# An antibody Fv against a Weissella acetyltransferase

A helical tyrosine stood out at this site, touched by both antibody chains in the starting model. It belongs to a GNAT-family acetyltransferase from Weissella, whose sequence here may cover only one domain. All structures and binding changes were computed, and none was checked by experiment.

Target: MITLVDWSDEQQRERVLALWLQTNTVTHDFIPSEYWQKMYPMVSDLMADATIYVYWQDNQIIGFIGLMETYIAGIFVDSKHQNQGVGYQLIQYVQNKTAVLDLSVYALNEPAWRFYERQGFKIVSENLDDAVGEIEYQMHWAR

Starting Fv: VH: EVQLLESGGGLVQPGGSLRLSCAASGFWPRLSLMNWVRQAPGKGLEWVSSITFGRRKTYYADSVKGRFTISRDNSKNTLYLQMNSLRAEDTAVYYCAGATGYFGFDVWGQGTTVTVSS VL: DIQMTQSPSSLSASVGDRVTITCRSSQRISLALNWYQQKPGKAPKLLIFVASNLRSGVPSRFRGSGSETDFTLTISGLQPEDSATYYCQQGLKFPWTFGGGTKVEIK

Predicted starting complex, target first:
Amino acid sequence: MITLVDWSDEQQRERVLALWLQTNTVTHDFIPSEYWQKMYPMVSDLMADATIYVYWQDNQIIGFIGLMETYIAGIFVDSKHQNQGVGYQLIQYVQNKTAVLDLSVYALNEPAWRFYERQGFKIVSENLDDAVGEIEYQMHWAR
Amino acid sequence: EVQLLESGGGLVQPGGSLRLSCAASGFWPRLSLMNWVRQAPGKGLEWVSSITFGRRKTYYADSVKGRFTISRDNSKNTLYLQMNSLRAEDTAVYYCAGATGYFGFDVWGQGTTVTVSS
Amino acid sequence: DIQMTQSPSSLSASVGDRVTITCRSSQRISLALNWYQQKPGKAPKLLIFVASNLRSGVPSRFRGSGSETDFTLTISGLQPEDSATYYCQQGLKFPWTFGGGTKVEIK
């Protein structure tokens, strides 16, 4: 079941932030997890600005997709529940709500951008991420 | 890569108004937090204001609160700073700066100069 | 507000020298400290993020270190192109605050 997050609900907010932390700690392993934990209050404020849809299983949030208008800022799935189609269902849910979607993904993350291609996204450009020195693909989907 | 270009600076009398613009090119939605940072002649950097992509949150330095308004038009990839009730101490180069994540201001424009003088 | 105190305000050094710039925050900021380089007439550019991580393309002679309240930027083997003003900035919480800057000049 997918619902819009209730950001005023502390349990939902804390669970979303925990998934965010888990993912960023793994993705940015050169950054100590202490940094991400200290950034929690600022990240919570910034996430309140996004549209967040949460995936429920067994009365627990196990994944979410964050949107800034039609831009997918991220898809986050609990590491214990990966490969169960959660990411696919989250993308399908938002694809039913809008005519276009955009995202960025590192070119070196082939599993990720191939996953998006299977959902009908197309690579439309690439840019250098100057901070980390990696090529990013910009991907676009339209109904 | 994202490129930022400020415009709208100029000479204005105390009490006057100016509107700064910052046009973004490249992949605009990647910049989730946009900022104005200023630098008075011969002085250091001072953060002025920030706005989130969804425009739900705005932040202001105490020195400009109530006088300046930040906004963005995502359909035009443009950030704005409306400056009212200008004072001599607002004289500065105004930079548009973006944060592409949680790692500081990694994209900057060239700046636009505001001079407040009678 | 978190005040950032940077020292020295200026220094003069020779090519090849090791220079050290310090930045102290009025509150503990974990690792949320960024360093910027600004050359005359140009916008600042991000040099180091999260205390010690070099932005892509920044020479390895630059090093950031420290945590919590005390941070250091070190240039080992100063080059003529390093003549600039350096700013620290805390990125933990609003309002974003910068140090007063350190002007580095080549003798």

Numbering runs sequentially along each chain. Binder residues are marked heavy-chain or light-chain, and unmarked residues are the target's. Each candidate was built on, and compared with, the best design so far, called the parent sequence.

## The rim and the acidic patches

The first candidate carried light-chain K93→Q, at a CDR-L3 position with no steady target contact. With this swap applied, binding was predicted to stay flat. The glutamine found no partner either, so the charge there probably mattered little.

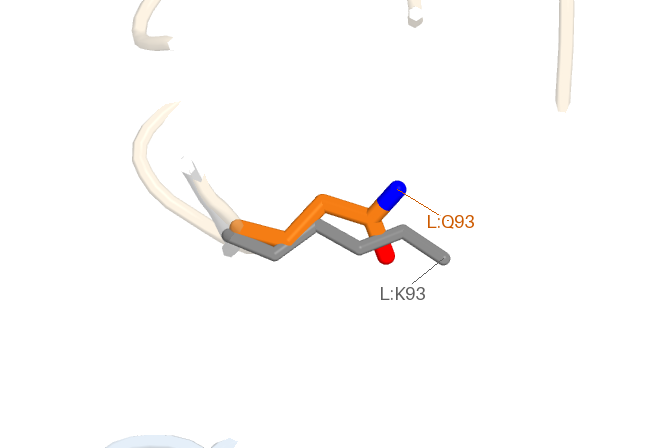
Light-chain K93→Q, with the old side chain gray and the new one orange; target residues, blue in close-ups, are too distant to appear. Only one of the repeated predictions is pictured each time, with dashes for its possible hydrogen bonds; the text counts only contacts that most of the models share.

Next came heavy-chain R30→K with light-chain S56→N. The arginine formed salt bridges with D129 and E136, while the serine hydrogen-bonded backbone to backbone with D130 and A131 and rested against V132. This variant was modelled to bind about as tightly as the parent sequence. Lysine kept the E136 bridge, and asparagine kept the D130 bond while lying against D130 and G133. Preserving the charge and a backbone bond may have sufficed.

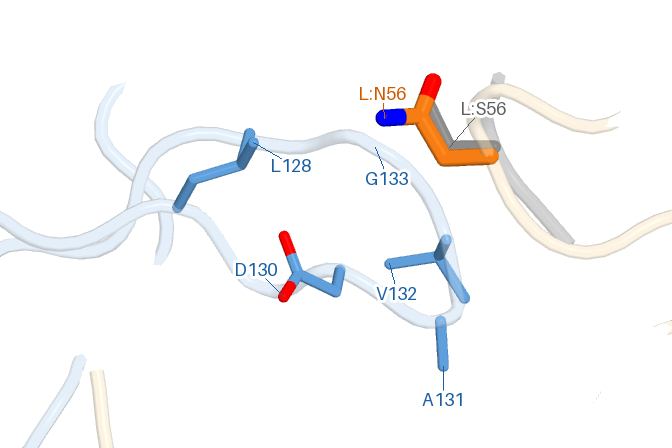
Light-chain S56→N beside target residues L128 and D130 through G133.

Light-chain R55→T replaced a CDR-L2 arginine that lay against D130 and A131 and paired with the D130 charge. Next to the parent sequence, it was predicted to bind equally well. Threonine touched only A131, suggesting that the salt bridge was dispensable, perhaps because water competes well for such charges.

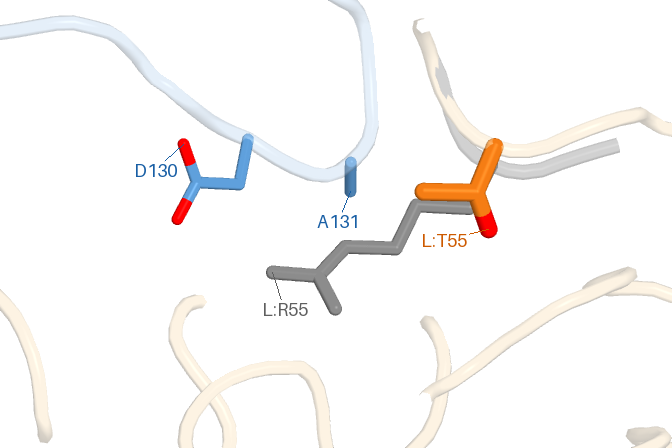
Light-chain R55→T with target D130 and A131.

Heavy-chain R30→K was then paired with heavy-chain F53→N, changing the partner of D129 and E136 and a CDR-H2 ring that covered M68 and E69. Computed binding after these swaps was about the same. Lysine again bridged to E136 and asparagine still reached M68, although heavy-chain R56 lost its hydrogen bond to the A48 backbone. The ring seemed unnecessary, and the starting design remained the parent.

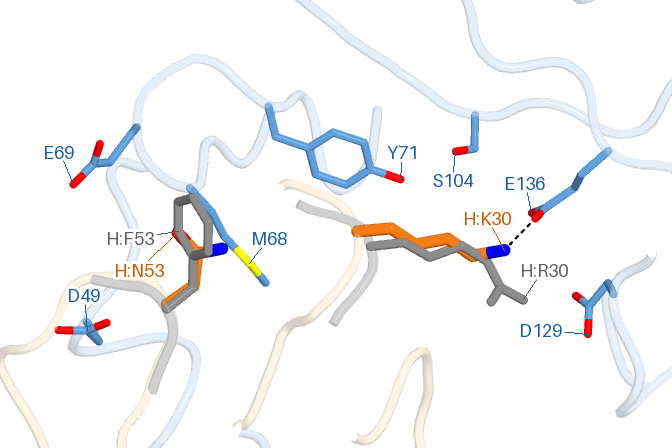
Heavy-chain R30→K and F53→N near target M68, E69, D129 and E136.

## Y71, K38 and the F30 patch

Heavy-chain F27→Y came with heavy-chain G54→R. The phenylalanine sat against Y71 and Q138, and the glycine backbone hydrogen-bonded to D49. The binder with both swaps was expected to bind less avidly than the parent sequence. Both positions kept their partners and the arginine added a bond to T51, but heavy-chain R55 lost its salt bridge to E69. Replacing a flexible glycine may have strained CDR-H2, though neither swap was tested alone.

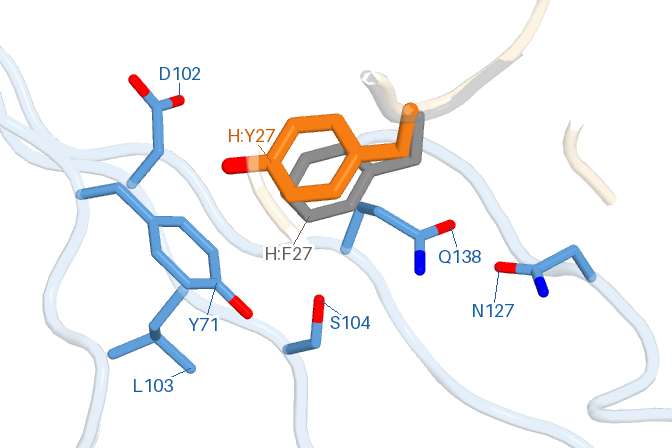
Heavy-chain F27→Y with target residues including Y71 and Q138.

Light-chain L92→N altered a CDR-L3 leucine that leaned on K38. With this swap, predicted binding went down. Asparagine only grazed K38, and the distant bridge from heavy-chain R55 to E69 disappeared. A lysine's stem is hydrocarbon, and leucine probably covered it better than a small polar amide could.

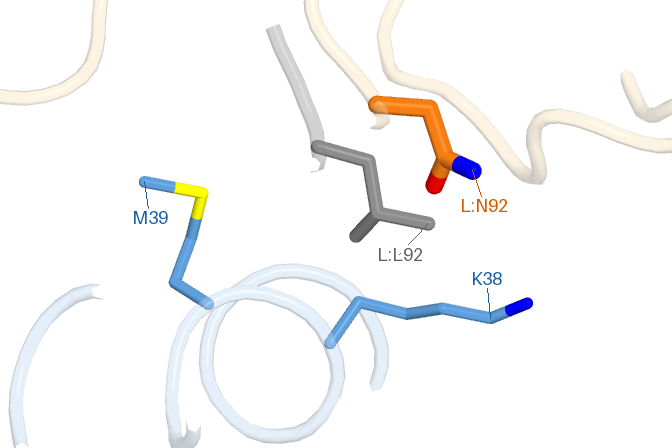
Light-chain L92→N next to target K38 and M39.

Light-chain F49→L and V50→A changed a framework ring resting on F30 and a CDR-L2 valine touching I31 and Y35. This candidate was computed to bind less tightly than the parent sequence. Leucine made no steady contact, and alanine reached only Y35. Heavy-chain Y102 also lost its backbone bond to Y35 and its contact with W36. Together, the smaller side chains likely left this hydrophobic patch underfilled.

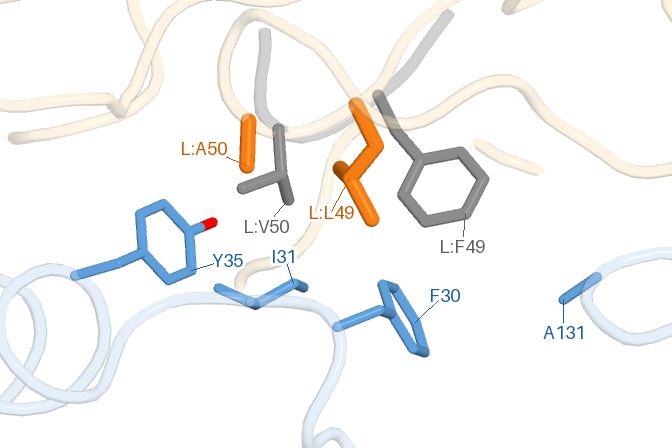
Light-chain F49→L and V50→A facing target F30, I31, Y35 and A131.

## H28 and the surrounding surface

Heavy-chain G101→Q put a side chain on a CDR-H3 position that had no steady contact. Next to the parent sequence, the variant was predicted to bind better, and it became the new parent. Glutamine only brushed H28, Y35 and W36, but other residues shifted. Heavy-chain Y102 gained a hydrogen bond to H28 and contact with I31 while leaving W20, and heavy-chain F103 left H28 and W36. Heavy-chain Y59 bonded to D45. The benefit may have come from reseating the loop.

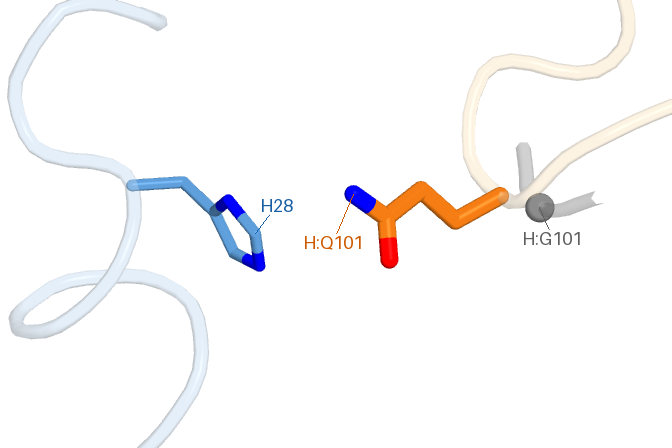
Heavy-chain G101→Q beside target H28.

Heavy-chain P29→F and light-chain L92→Y replaced the proline against Y71 and the leucine against K38. Modelled binding after these swaps was far weaker. Tyrosine reached K38 and M39, but phenylalanine found no steady partner. Heavy-chain W28 took over Y71 and Q138 from heavy-chain F27, and heavy-chain E1 lost its backbone bond to N127. Losing the rigid proline plausibly rearranged CDR-H1, though the tyrosine may have shared responsibility.

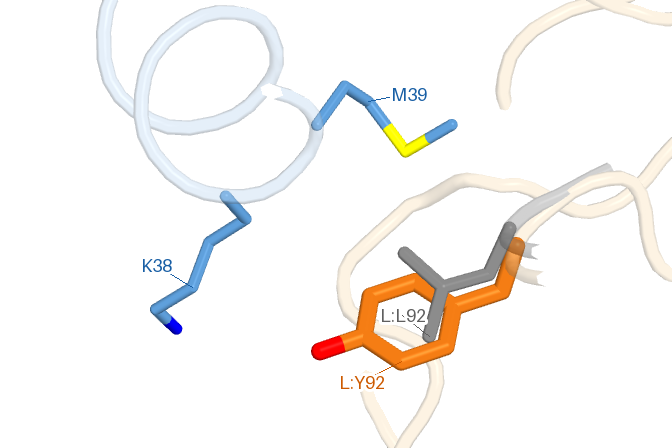
Light-chain L92→Y with target K38 and M39.

Heavy-chain R56→I was combined with heavy-chain Q101→Y. The arginine lay against D49 and bonded to it through its backbone, while the glutamine skimmed H28, Y35 and W36. This binder was expected to hold the target less avidly than the parent sequence. Isoleucine lost D49. The new tyrosine bonded to H28 and met W36, but heavy-chain Y102 lost its H28 bond and I31 contact, and heavy-chain Y59 released D45. Either a poor match to the acidic helix or crowding in CDR-H3 could have been responsible.

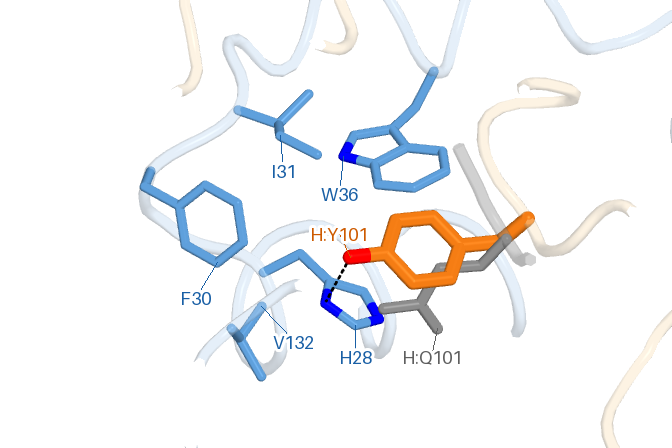
Heavy-chain Q101→Y among target H28, F30, I31, W36 and V132.

Light-chain V50→Y and L54→E changed the valine against I31 and Y35 and a leucine that scarcely reached A131. With both applied, predicted binding fell steeply. The complex could not be modelled with confidence, so no new contacts could be read. Tyrosine may have been too large for the valine's space, or glutamate may have been repelled near D130.

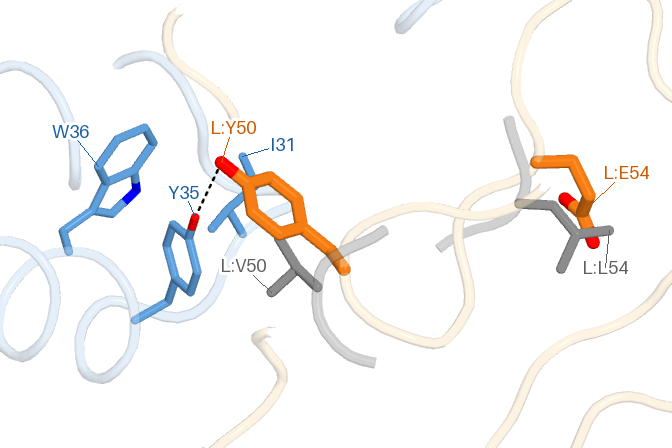
Light-chain V50→Y and L54→E with target I31, Y35 and W36.

Heavy-chain R30→K returned, alongside light-chain G91→P. In this parent the arginine bridged only to E136, and the CDR-L3 glycine grazed M39. The variant was computed to bind more tightly than the parent sequence, and both swaps were carried forward. Lysine bridged to D129 and E136, proline lightly touched M39 and M42, and heavy-chain F103 gained contact with V43. The lysine had brought no gain in earlier pairings, so stiffening of CDR-L3 by proline was a plausible but untested explanation.

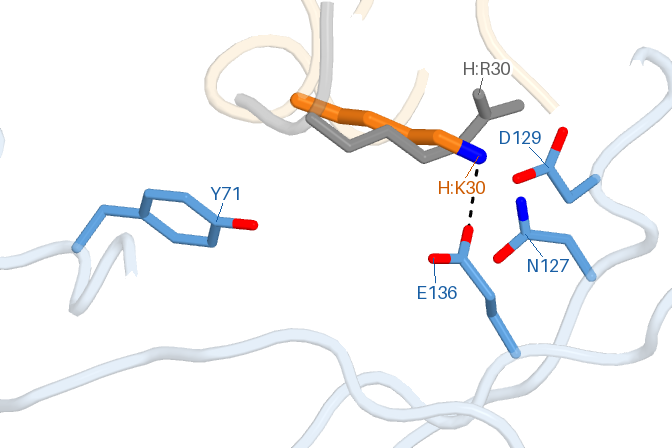
Heavy-chain R30→K with target Y71, N127, D129 and E136.

## The D49 helix and its neighbours

Heavy-chain F53→W and light-chain N53→W replaced residues lying against M68 and E69, and against F30, respectively. Next to the parent sequence, this candidate was predicted to bind worse. Each tryptophan kept the same partners and gained none, so the contacts did not explain the decline.

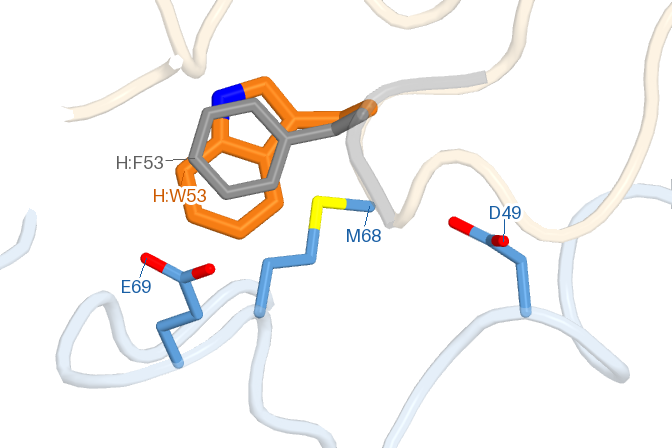
Heavy-chain F53→W near target D49, M68 and E69.

Heavy-chain T52→L came with light-chain P91→R. The threonine touched and hydrogen-bonded to D49, and the proline lightly met M39 and M42. Computed binding after these swaps was much weaker. Leucine lay against D45, L46 and D49 but had no hydroxyl for the bond, and arginine only grazed the methionines. Heavy-chain L33 lost L46, and heavy-chain Q101 and Y102 both lost their bonds to H28. A greasy group among acids and a charge beside methionines were both likely mismatches.

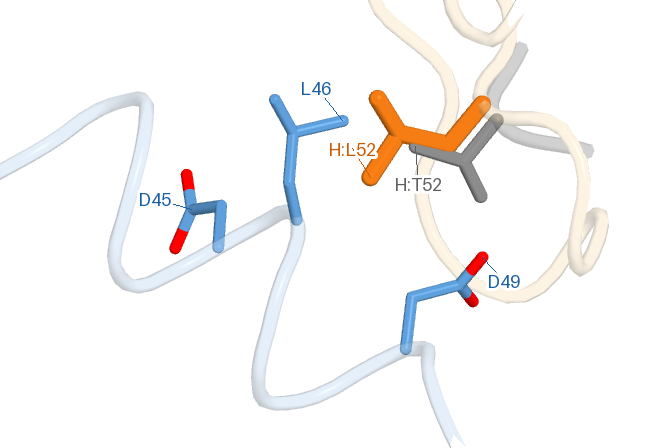
Heavy-chain T52→L against target D45, L46 and D49.

Heavy-chain L33→V shortened a CDR-H1 residue resting on L46. This binder was expected to bind about as avidly as the parent sequence, which was retained. Valine still reached L46, so either aliphatic side chain seemed adequate.

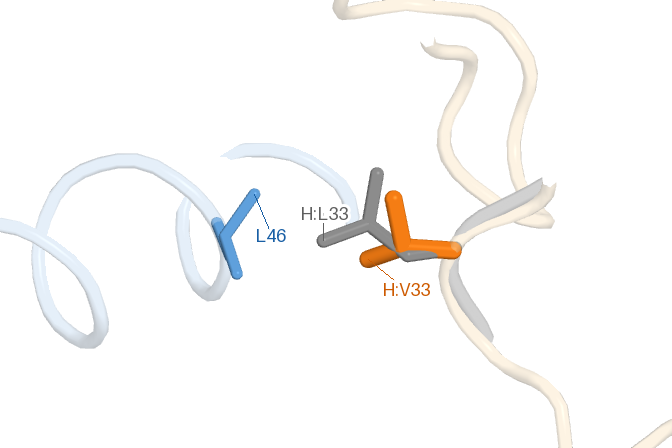
Heavy-chain L33→V with target L46.

## The Y35 helix and the CDR-H3 pocket

Heavy-chain T100→N was paired with light-chain S30→G. The threonine had no steady contact, while the CDR-L1 serine hydrogen-bonded to E34 and touched K38. With both applied, predicted binding went up, and this candidate became the parent. Asparagine only skimmed A131, and glycine gave up the E34 bond and barely reached K38. The contacts offered no explanation for the gain.

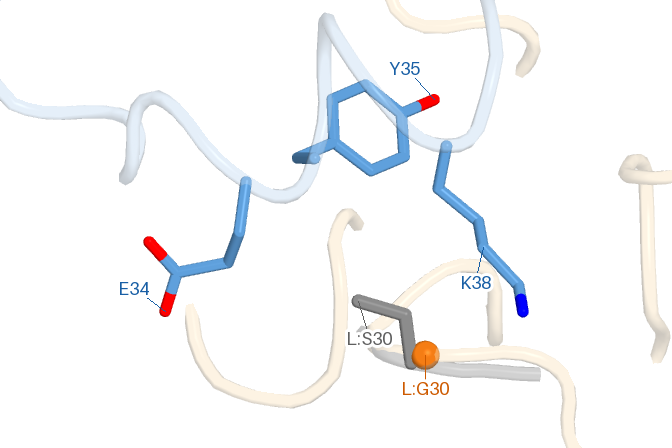
Light-chain S30→G beside target E34, Y35 and K38.

Heavy-chain Y102→F was combined with light-chain K93→Q. The tyrosine sat among H28, F30, I31, W36 and V132, hydrogen-bonding to H28 and, through its backbone, to Y35. The lysine grazed M42. This variant was modelled to bind about as tightly as the parent sequence and was not kept. Phenylalanine lost the H28 bond but held the rest and added A131, while glutamine still grazed M42. The ring apparently mattered more than its hydroxyl.

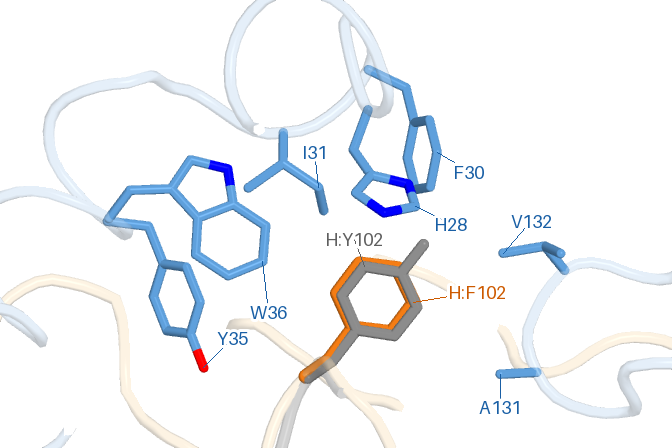
Heavy-chain Y102→F among target H28, F30, I31, Y35, W36, A131 and V132.

## What the target wants

The best design carried heavy-chain R30→K, T100→N and G101→Q with light-chain S30→G and G91→P. It was predicted to bind far better than the start, with a confidently modelled interface.

Final Fv: VH: EVQLLESGGGLVQPGGSLRLSCAASGFWPKLSLMNWVRQAPGKGLEWVSSITFGRRKTYYADSVKGRFTISRDNSKNTLYLQMNSLRAEDTAVYYCAGANQYFGFDVWGQGTTVTVSS VL: DIQMTQSPSSLSASVGDRVTITCRSSQRIGLALNWYQQKPGKAPKLLIFVASNLRSGVPSRFRGSGSETDFTLTISGLQPEDSATYYCQQPLKFPWTFGGGTKVEIK

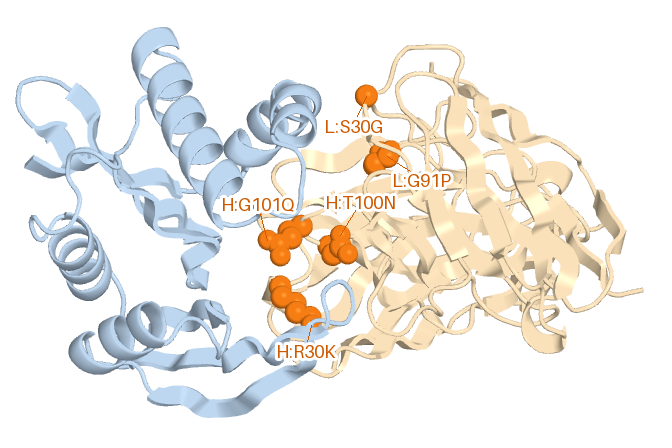
The final complex, with the target pale blue, the binder pale orange and side chains that differ from the start shown as orange spheres.

The predictions favored an aromatic ring at heavy-chain 102, set among H28, F30, I31 and W36 with its backbone bonded to Y35. Beside it they favored heavy-chain Q101, which bonded to H28 and Y106 in the final model. Hydrophobic cover came from light-chain F49 on F30, light-chain V50 on I31 and Y35, and light-chain L92 on K38. Heavy-chain F103 lay across M39, M42, V43 and L46, although it was never varied.

On the acidic side, the models favored keeping heavy-chain T52, G54 and R56 as hydrogen-bonding partners for D49. They also favored heavy-chain P29 against Y71 and proline at light-chain 91, though the evidence for all five came from paired swaps. Light-chain 55 and 93 and heavy-chain 33 tolerated the substitutions tried.

The predictions argued against shrinking the cover on the F30 patch, putting a small polar residue at light-chain 92, or placing aliphatic groups where D49 had polar partners. Added bulk was no shortcut, since every candidate that introduced a tryptophan, or an aromatic ring where there had been none, was predicted to bind worse.